A glutamate stands out on the protein surface considered here, a negative charge in a stretch of chain otherwise rich in leucine and isoleucine. It belongs to the target, a bacterial restriction endonuclease subunit S, or possibly one domain of it.

Target sequence: MTERKKRIADKEKDKLYPYFGATGQVGFIDDYLFDGKYILLGEDAAPFSDKTAQKAYIVSGKIWVNNHAHILESLILSEYLLHSLNSVDYLNYVYGTTRLKLTQENMNKILLPIPPIKEQIKLCQVILNANSFIKSIEASLN

Starting binder, a minibinder of 74 residues: QLGEFDESKYVLDNDKDKGVSRAFFAEQLAIPGETPEERKARRKKILEGMRKLMKKNDFSQEEIDEIMEALEAN

Folding the sequences together gives this model.
Amino acid sequence: MTERKKRIADKEKDKLYPYFGATGQVGFIDDYLFDGKYILLGEDAAPFSDKTAQKAYIVSGKIWVNNHAHILESLILSEYLLHSLNSVDYLNYVYGTTRLKLTQENMNKILLPIPPIKEQIKLCQVILNANSFIKSIEASLN
Amino acid sequence: QLGEFDESKYVLDNDKDKGVSRAFFAEQLAIPGETPEERKARRKKILEGMRKLMKKNDFSQEEIDEIMEALEAN
Repeated sequence: MTERKKRIADKEKDKLYPYFGATGQVGFIDDYLFDGKYILLGEDAAPFSDKTAQKAYIVSGKIWVNNHAHILESLILSEYLLHSLNSVDYLNYVYGTTRLKLTQENMNKILLPIPPIKEQIKLCQVILNANSFIKSIEASLN
Repeated sequence: QLGEFDESKYVLDNDKDKGVSRAFFAEQLAIPGETPEERKARRKKILEGMRKLMKKNDFSQEEIDEIMEALEAN
């Protein structure tokens, strides 16, 4: 199942549904397993030792996900949870030396603050403004 | 049972002078093949469980309403 569908997704872009792994979209596949709004958090093959790399991503709609990512439903503002997860120091939670793995058991030990909704929105706005400022600086350099 | 509220997975702390920290949600993983209607119904049950848990931990009604608004808007 997975290898055959994976090869089909790699070669045929007329398939209907996006297919995701540890760090982002891998391709397309002819079926889906999930239909909603999710946060994907890398389990293995994610760059846990690189502080600048994103470990979590938001996806929506009819999707397929392989066995290299945790599939989370947020009970708080999804954008806030995304930024919180990308701020975690995962080296306190992962196993291994050459291939780091975040198990479900250790992921469940991560404690995140849940501020009031107005503060969640404010924090997301600050992050959006900082990113826009960085992009405008990058554009001005060329 | 998948999709049912399990209050043992949550740490709620209403100490406003300290940070609030809560364990989140690997046990609330997406259910393969669930329809949008089934997902909405499951999430409604979870949200009602969260409301009851907050009442048990002495959150004010204003705090509960604000948190629930955020959770429902997600």

All structures and effects described here were computed, and none was measured in an experiment. Each step made one mutation in the reference, meaning the best design up to that point, and was compared with it. The first reference was the starting binder, which had no reliably modelled position on the target.

## Step 1: Leu47

Mutating leucine 47 to phenylalanine, in the binder's first helix, had a neutral predicted effect. An aromatic ring offers more nonpolar surface than leucine, but the binder's placement was uncertain with either residue, so no contacts could be assigned. The reference stayed as it was.

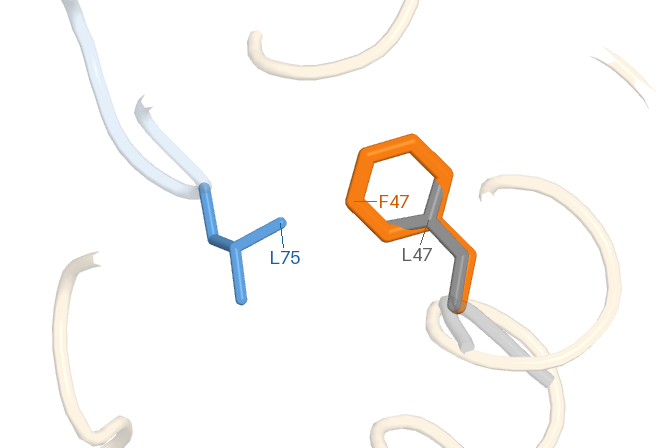
Leucine 47 to phenylalanine near the target's Leu75, with the old side chain in gray, the new one in orange and the target in blue. Throughout, dashed lines are the polar contacts of just the one model drawn; the text goes by what most predictions agree on, which may be fewer bonds.

## Step 2: Ala26

Alanine 26 to valine, in a binder loop, made essentially no predicted difference. Valine adds a little hydrophobic bulk and no polar group. The binder still had no settled place on the target, and alanine was kept.

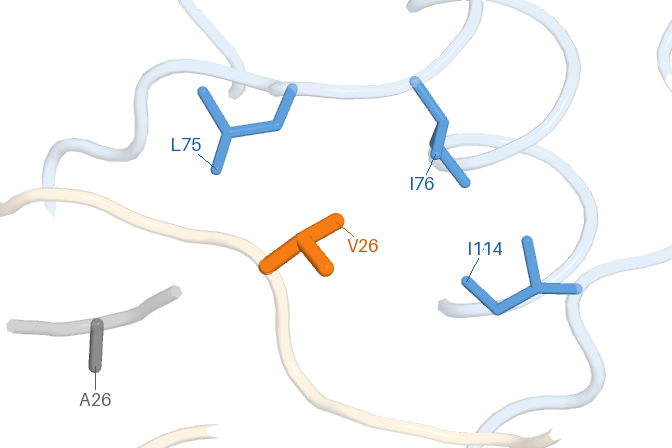
Alanine 26 to valine, with the old binder laid onto the new pose beside the target's Leu75, Ile76 and Ile114.

## Step 3: Pro32

The predicted effect of proline 32 to lysine, another loop mutation, was neutral. The lysine lay against the target's Leu33 and Phe34, whereas the reference had been too uncertain for contacts to be read. Lysine's long carbon chain can cover nonpolar surface, but this brought no overall gain and was not carried forward.

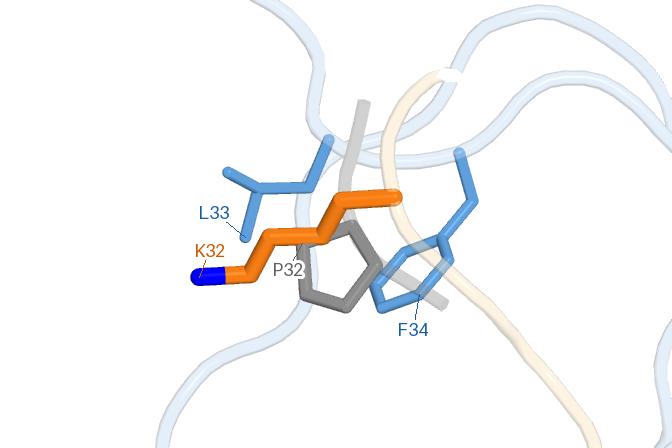
Proline 32 to lysine, with the target's Leu33 and Phe34.

## Step 4: Glu66

In the binder's second helix, glutamate 66 was changed to threonine, with a negligible predicted effect. Removing the negative charge left the docking as uncertain as before, and the reference was unchanged.

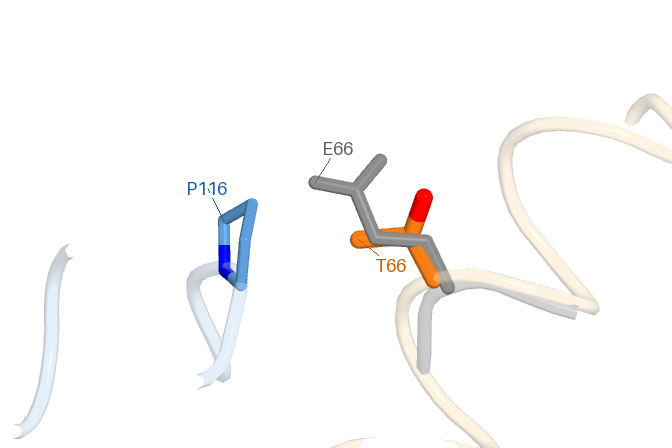
Glutamate 66 to threonine near the target's Pro116, with the old binder laid onto the new pose.

## Step 5: Gly33

Glycine 33 to valine, in a binder loop, had a negative predicted effect and was discarded. Neither version docked convincingly, so contacts could not explain the result. Glycine permits backbone angles that valine resists, and the loop may have needed that freedom.

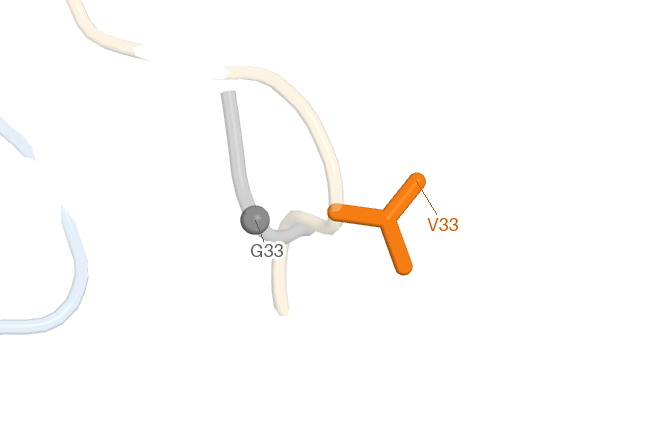
Glycine 33 to valine, with the old binder laid onto the new pose and no target residue close enough to draw.

## Step 6: Ala70

Replacing alanine 70 with tyrosine in the second helix was predicted to be neutral. Tyrosine brings a large ring and a hydroxyl, yet the binder found no dependable arrangement on the target with or without them. Alanine remained.

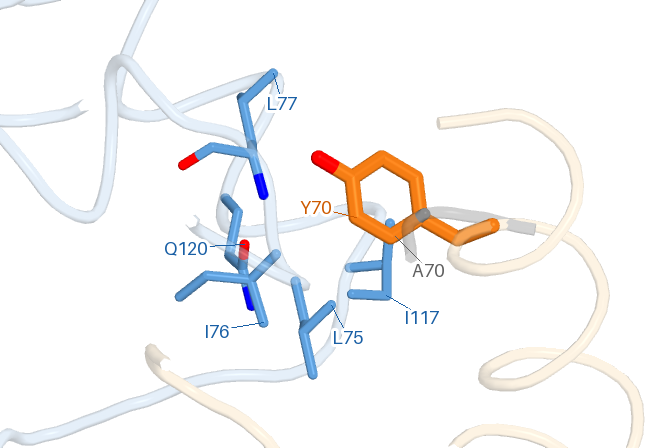
Alanine 70 to tyrosine, with the target's Leu75, Ile76, Leu77, Ile117 and Gln120.

## Step 7: Arg22

For arginine 22 to alanine, on the binder's second strand, the predicted effect was neither positive nor negative. A long, charged side chain was removed, but the complex was poorly defined both before and after. The starting binder remained the reference.

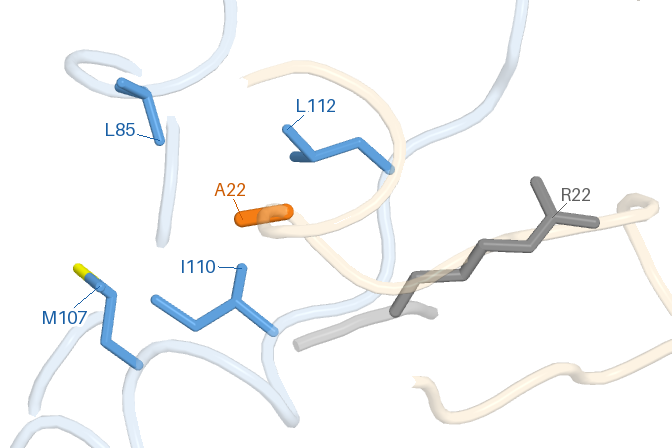
Arginine 22 to alanine, with the old binder laid onto the new pose near the target's Leu85, Met107, Ile110 and Leu112.

## Step 8: Ala26

Alanine 26 to arginine had a large positive predicted effect. With alanine in this loop position the binder had lacked a defined pose. Now it had one, in which Arg26 hydrogen-bonded to the backbone of the target's Asn108 and rested against Asn108 and Leu111.

Arginine combines a long aliphatic stem, suited to lying along a leucine, with a tip that can donate hydrogen bonds to a backbone carbonyl. Valine has neither that reach nor a donor in its side chain, which may explain why it did nothing here. This design became the reference.

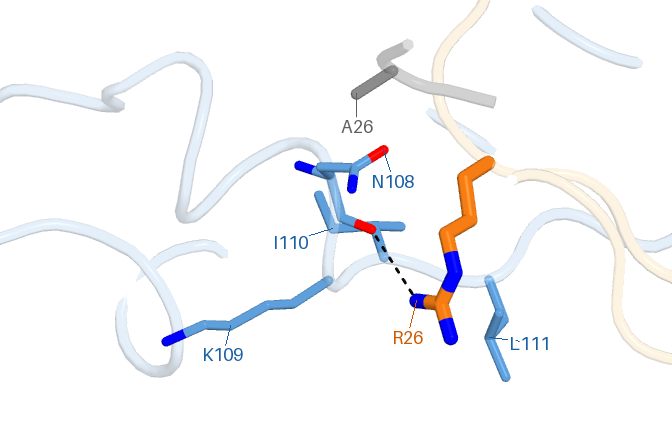
Alanine 26 to arginine, with the old binder laid onto the new pose beside the target's Asn108, Lys109, Ile110 and Leu111.

## Step 9: Phe24

When phenylalanine 24 on the second strand was mutated to tryptophan, the predicted effect was strongly negative. Phe24 had lain against the target's Leu111, Leu112 and Pro113, and with tryptophan the binder could no longer be placed reliably. Both residues are aromatic, so the likely problem was a larger ring system on a patch that phenylalanine already fitted. Phe24 was retained.

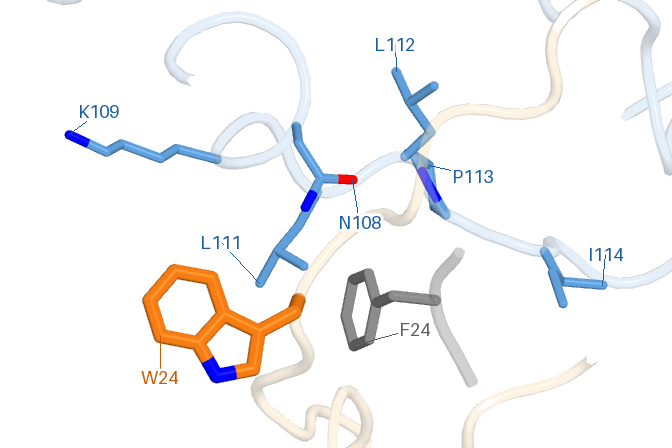
Phenylalanine 24 to tryptophan, with the variant laid onto the earlier pose near the target's Leu111, Leu112 and Pro113.

## Step 10: Phe25

Phenylalanine 25 to isoleucine, on the same strand, had a large negative predicted effect. Phe25 had nestled among the target's Leu75, Ile76, Leu81, Leu112, Pro113 and Ile114. Isoleucine kept the backbone hydrogen bond to Leu112, but its side chain reached only Ile114. The binder's Lys9 also lost its hydrogen bond to the target's Asn108.

Hydrophobicity alone was evidently insufficient, and this pocket seemed to need the length and breadth of the ring. The reference kept Phe25.

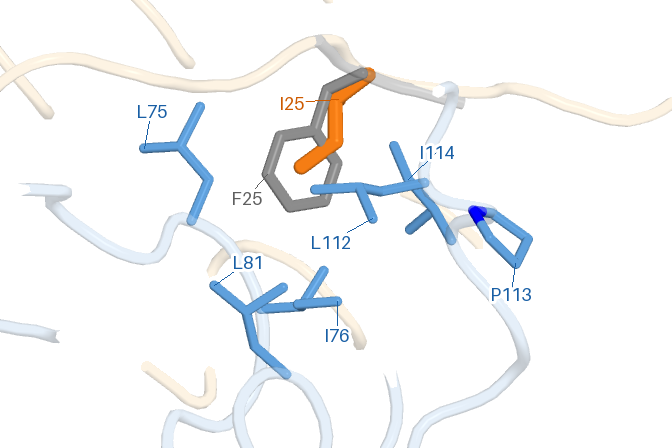
Phenylalanine 25 to isoleucine, among the target's Leu75, Ile76, Leu81, Leu112, Pro113 and Ile114.

## Step 11: Arg42

A strongly negative predicted effect followed the mutation of arginine 42 to threonine in the first helix. Arg42 had formed a salt bridge with the target's Glu73, the glutamate amid the leucines and isoleucines. Short, uncharged threonine could not replace that pairing, and the binder's pose became uncertain. The mutation was rejected.

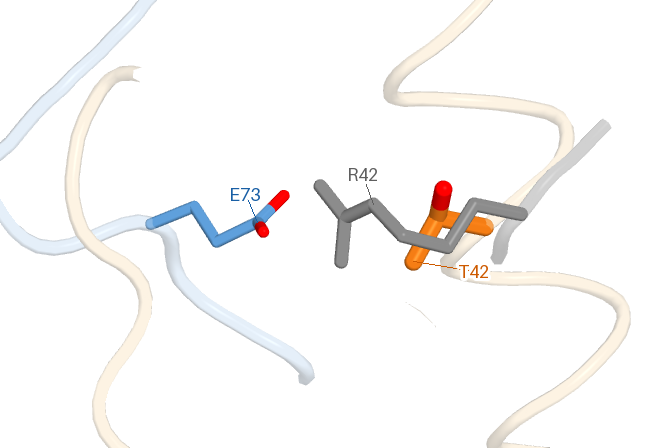
Arginine 42 to threonine near the target's Glu73, with the variant laid onto the earlier pose.

## Step 12: Leu29

Leucine 29 to valine, in a binder loop, was predicted to have a large negative effect. Leu29 had leaned on the target's Gln104, and with valine no trustworthy pose remained. Valine is shorter and branches next to the backbone, so it may have fallen short of that surface or altered the loop's shape. Leucine stayed.

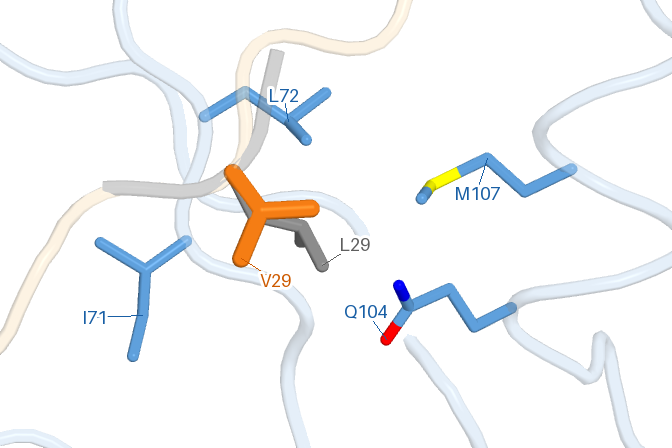
Leucine 29 to valine, with the target's Ile71, Leu72, Gln104 and Met107.

## Step 13: Arg42

With arginine 42 changed to asparagine, the predicted effect was strongly negative. The salt bridge to the target's Glu73 disappeared, as did the well-defined pose. Asparagine, like threonine, can form hydrogen bonds, so the shared result suggested that this position needed arginine's charge, its reach, or both. Arg42 was kept.

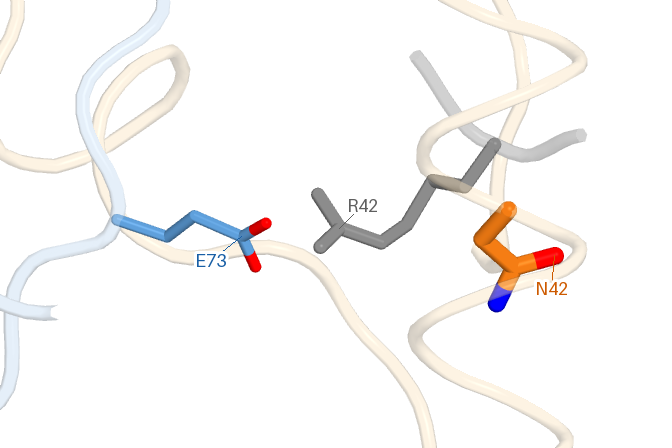
Arginine 42 to asparagine, with the target's Glu73.

## Step 14: Leu29

The mutation of leucine 29 to proline had a large negative predicted effect and was dropped. Where leucine had rested on the target's Gln104, proline only grazed Gln104 and Ile71.

Other contacts shifted too. The binder's Glu27 moved from the target's Asn108 to Leu72, its Arg43 traded contact with Leu75 for a salt bridge to Glu73, and its Lys9 lost the hydrogen bond to Asn108. Proline's compact, rigid ring probably both covered less surface and reshaped the loop.

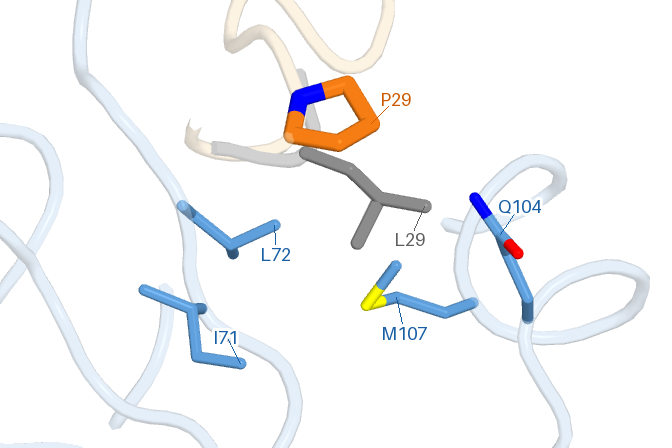
Leucine 29 to proline, with the target's Ile71, Leu72, Gln104 and Met107.

## Step 15: Leu29

Leucine 29 to phenylalanine gave a strongly negative predicted effect. The ring touched more of the target than leucine had, adding Leu72 and Met107 to Gln104, and the binder's Arg43 gained a salt bridge to Glu73. However, the binder's Phe25 lost contact with Leu75, while its Lys9 and Glu27 both let go of Asn108.

The extra bulk may have won local contacts by displacing its neighbours. With valine and proline also unfavorable, the position seemed to call for leucine's particular size and shape. The reference did not change.

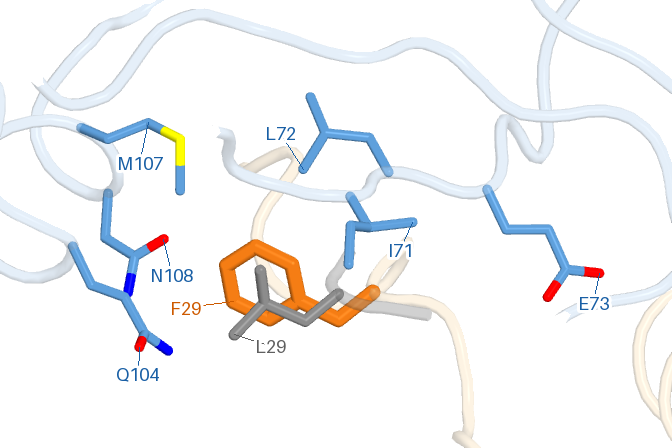
Leucine 29 to phenylalanine, with target residues including Leu72, Gln104, Met107 and Asn108.

## Step 16: Glu27

Changing glutamate 27 to leucine, in the loop after the second strand, had a positive predicted effect. Glu27 had lain against the target's Met107 and Asn108. Leucine kept Met107 and left Asn108 for Leu72 and Leu85, an entirely nonpolar set of partners. Such a patch probably suited leucine better than a carboxylate, which is costly to remove from water.

Elsewhere, the binder's Leu29 gained contact with the target's Met107, Ala73 met Leu77, and Arg39 hydrogen-bonded to Tyr38. The binder's Gln28 left Leu75, and Arg26 stopped resting on Asn108 but kept its hydrogen bond to that backbone. This design, carrying Arg26 and Leu27, became the reference.

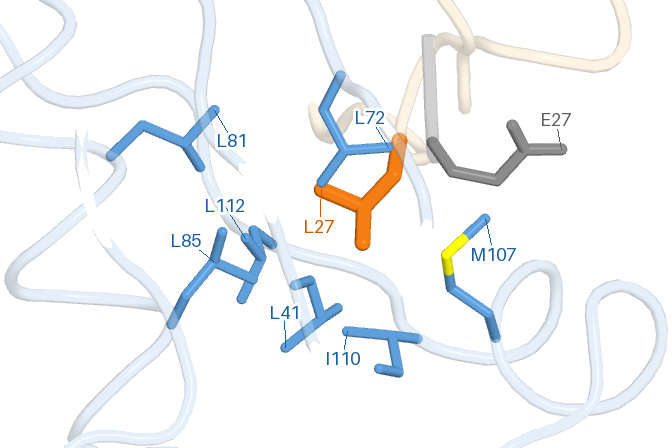
Glutamate 27 to leucine, with target residues including Leu72, Leu85 and Met107.

## Step 17: Val20

Valine 20 to lysine, on the second strand, was neutral in its predicted effect and was not adopted. Neither side chain made lasting contact with the target, which probably explains why the added charge was tolerated. The hydrogen bond from the binder's Arg39 to the target's Tyr38 vanished at no evident cost.

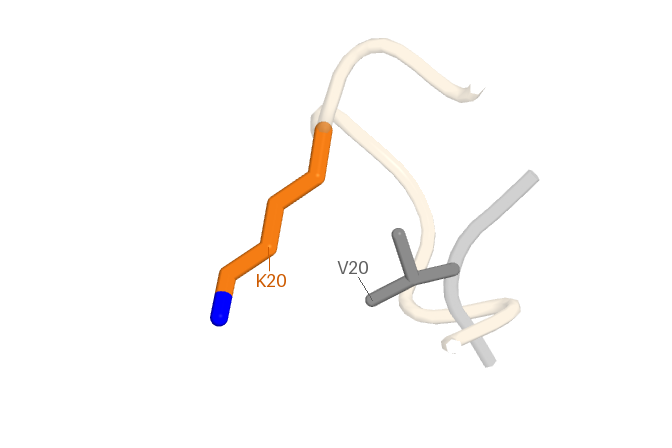
Valine 20 to lysine, with the old binder laid onto the new pose and no target residue close enough to draw.

## Step 18: Ala70

The predicted effect of alanine 70 to isoleucine was large and negative. Ala70 had sat against the target's Pro116, with a backbone hydrogen bond to Gln120, whereas isoleucine merely brushed Ile76. The binder's Ile67 gained contact with Ile114, but its Glu69 lost Ile117, Ala73 lost Leu77, and Arg39 lost the bond to Tyr38.

A bulkier residue probably kept the second helix from lying close to the target. Tyrosine had been neutral here, but in a binder with no established pose to disturb. Ala70 was retained.

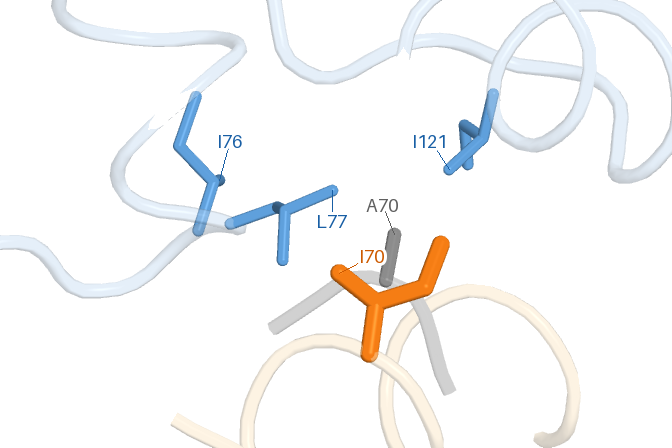
Alanine 70 to isoleucine, with the old binder laid onto the new pose near the target's Ile76, Leu77 and Ile121.

## Step 19: Ala41

Alanine 41 to glutamate, in the first helix, produced no appreciable predicted change. Unlike the neighbouring Arg42, this position had no persistent target contact with either residue. The binder's Arg39 again lost its bond to the target's Tyr38, suggesting that this bond contributed little. The reference stood.

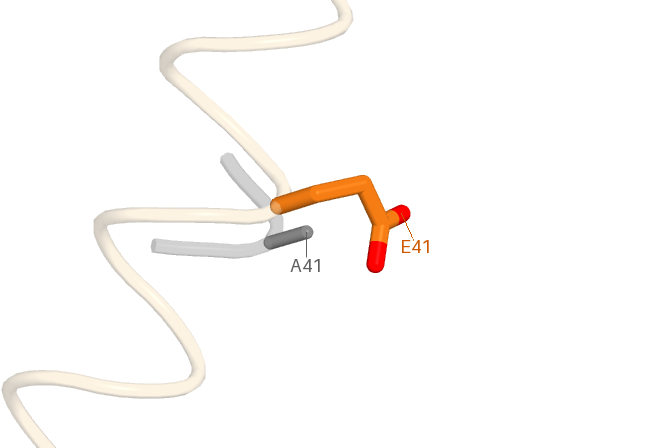
Alanine 41 to glutamate, with no target residue close enough to draw.

## The final design

The best design was the reference from step 16, carrying alanine 26 to arginine and glutamate 27 to leucine. Its interface was modelled with confidence, and the combined predicted effect relative to the start was strongly positive.

Final binder: QLGEFDESKYVLDNDKDKGVSRAFFRLQLAIPGETPEERKARRKKILEGMRKLMKKNDFSQEEIDEIMEALEAN

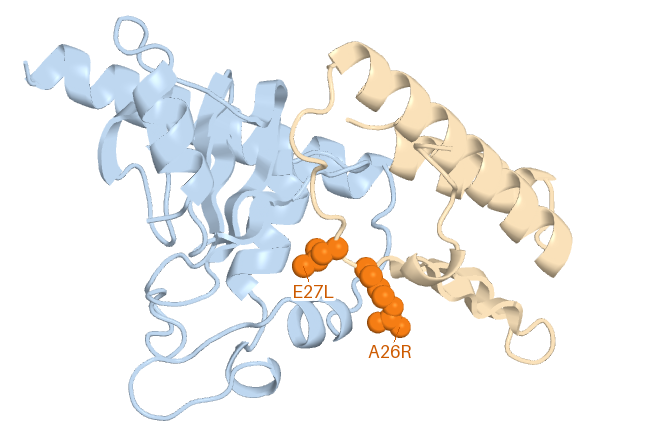
The whole final complex, with the target in pale blue, the binder in pale orange and the side chains that differ from the start as orange spheres.

## What the target wanted

The predictions favored a binder whose second strand and following loop lay along the target. Backbone hydrogen bonds joined the binder's Ala23, Phe25, Gln28, Ala30 and Gly33 to the target's Ile114, Leu112, Glu73, Ile71 and Leu33, respectively. At the binder's far end, Leu71 and Asn74 met the target's loop around Leu75, although neither was mutated.

The preferred nonpolar side chains were closely matched in shape to their sites: phenylalanine at 24 against the target's Leu111 to Pro113, phenylalanine at 25 among Ile76, Leu81 and Ile114, leucine at 27 on Leu72, Leu85 and Met107, and leucine at 29 beside Gln104. Long, positive side chains were favored at 26, reaching the backbone of Asn108, and at 42, pairing with Glu73. A small residue suited 70, against Pro116, while 20 and 41 tolerated charge.

The predictions argued against a larger ring at 24, a smaller aliphatic residue at 25, an acid at 27, and valine, proline or phenylalanine at 29. They also disfavored valine in place of Gly33, a short neutral residue at 42, and added bulk at 70 once the binder was docked.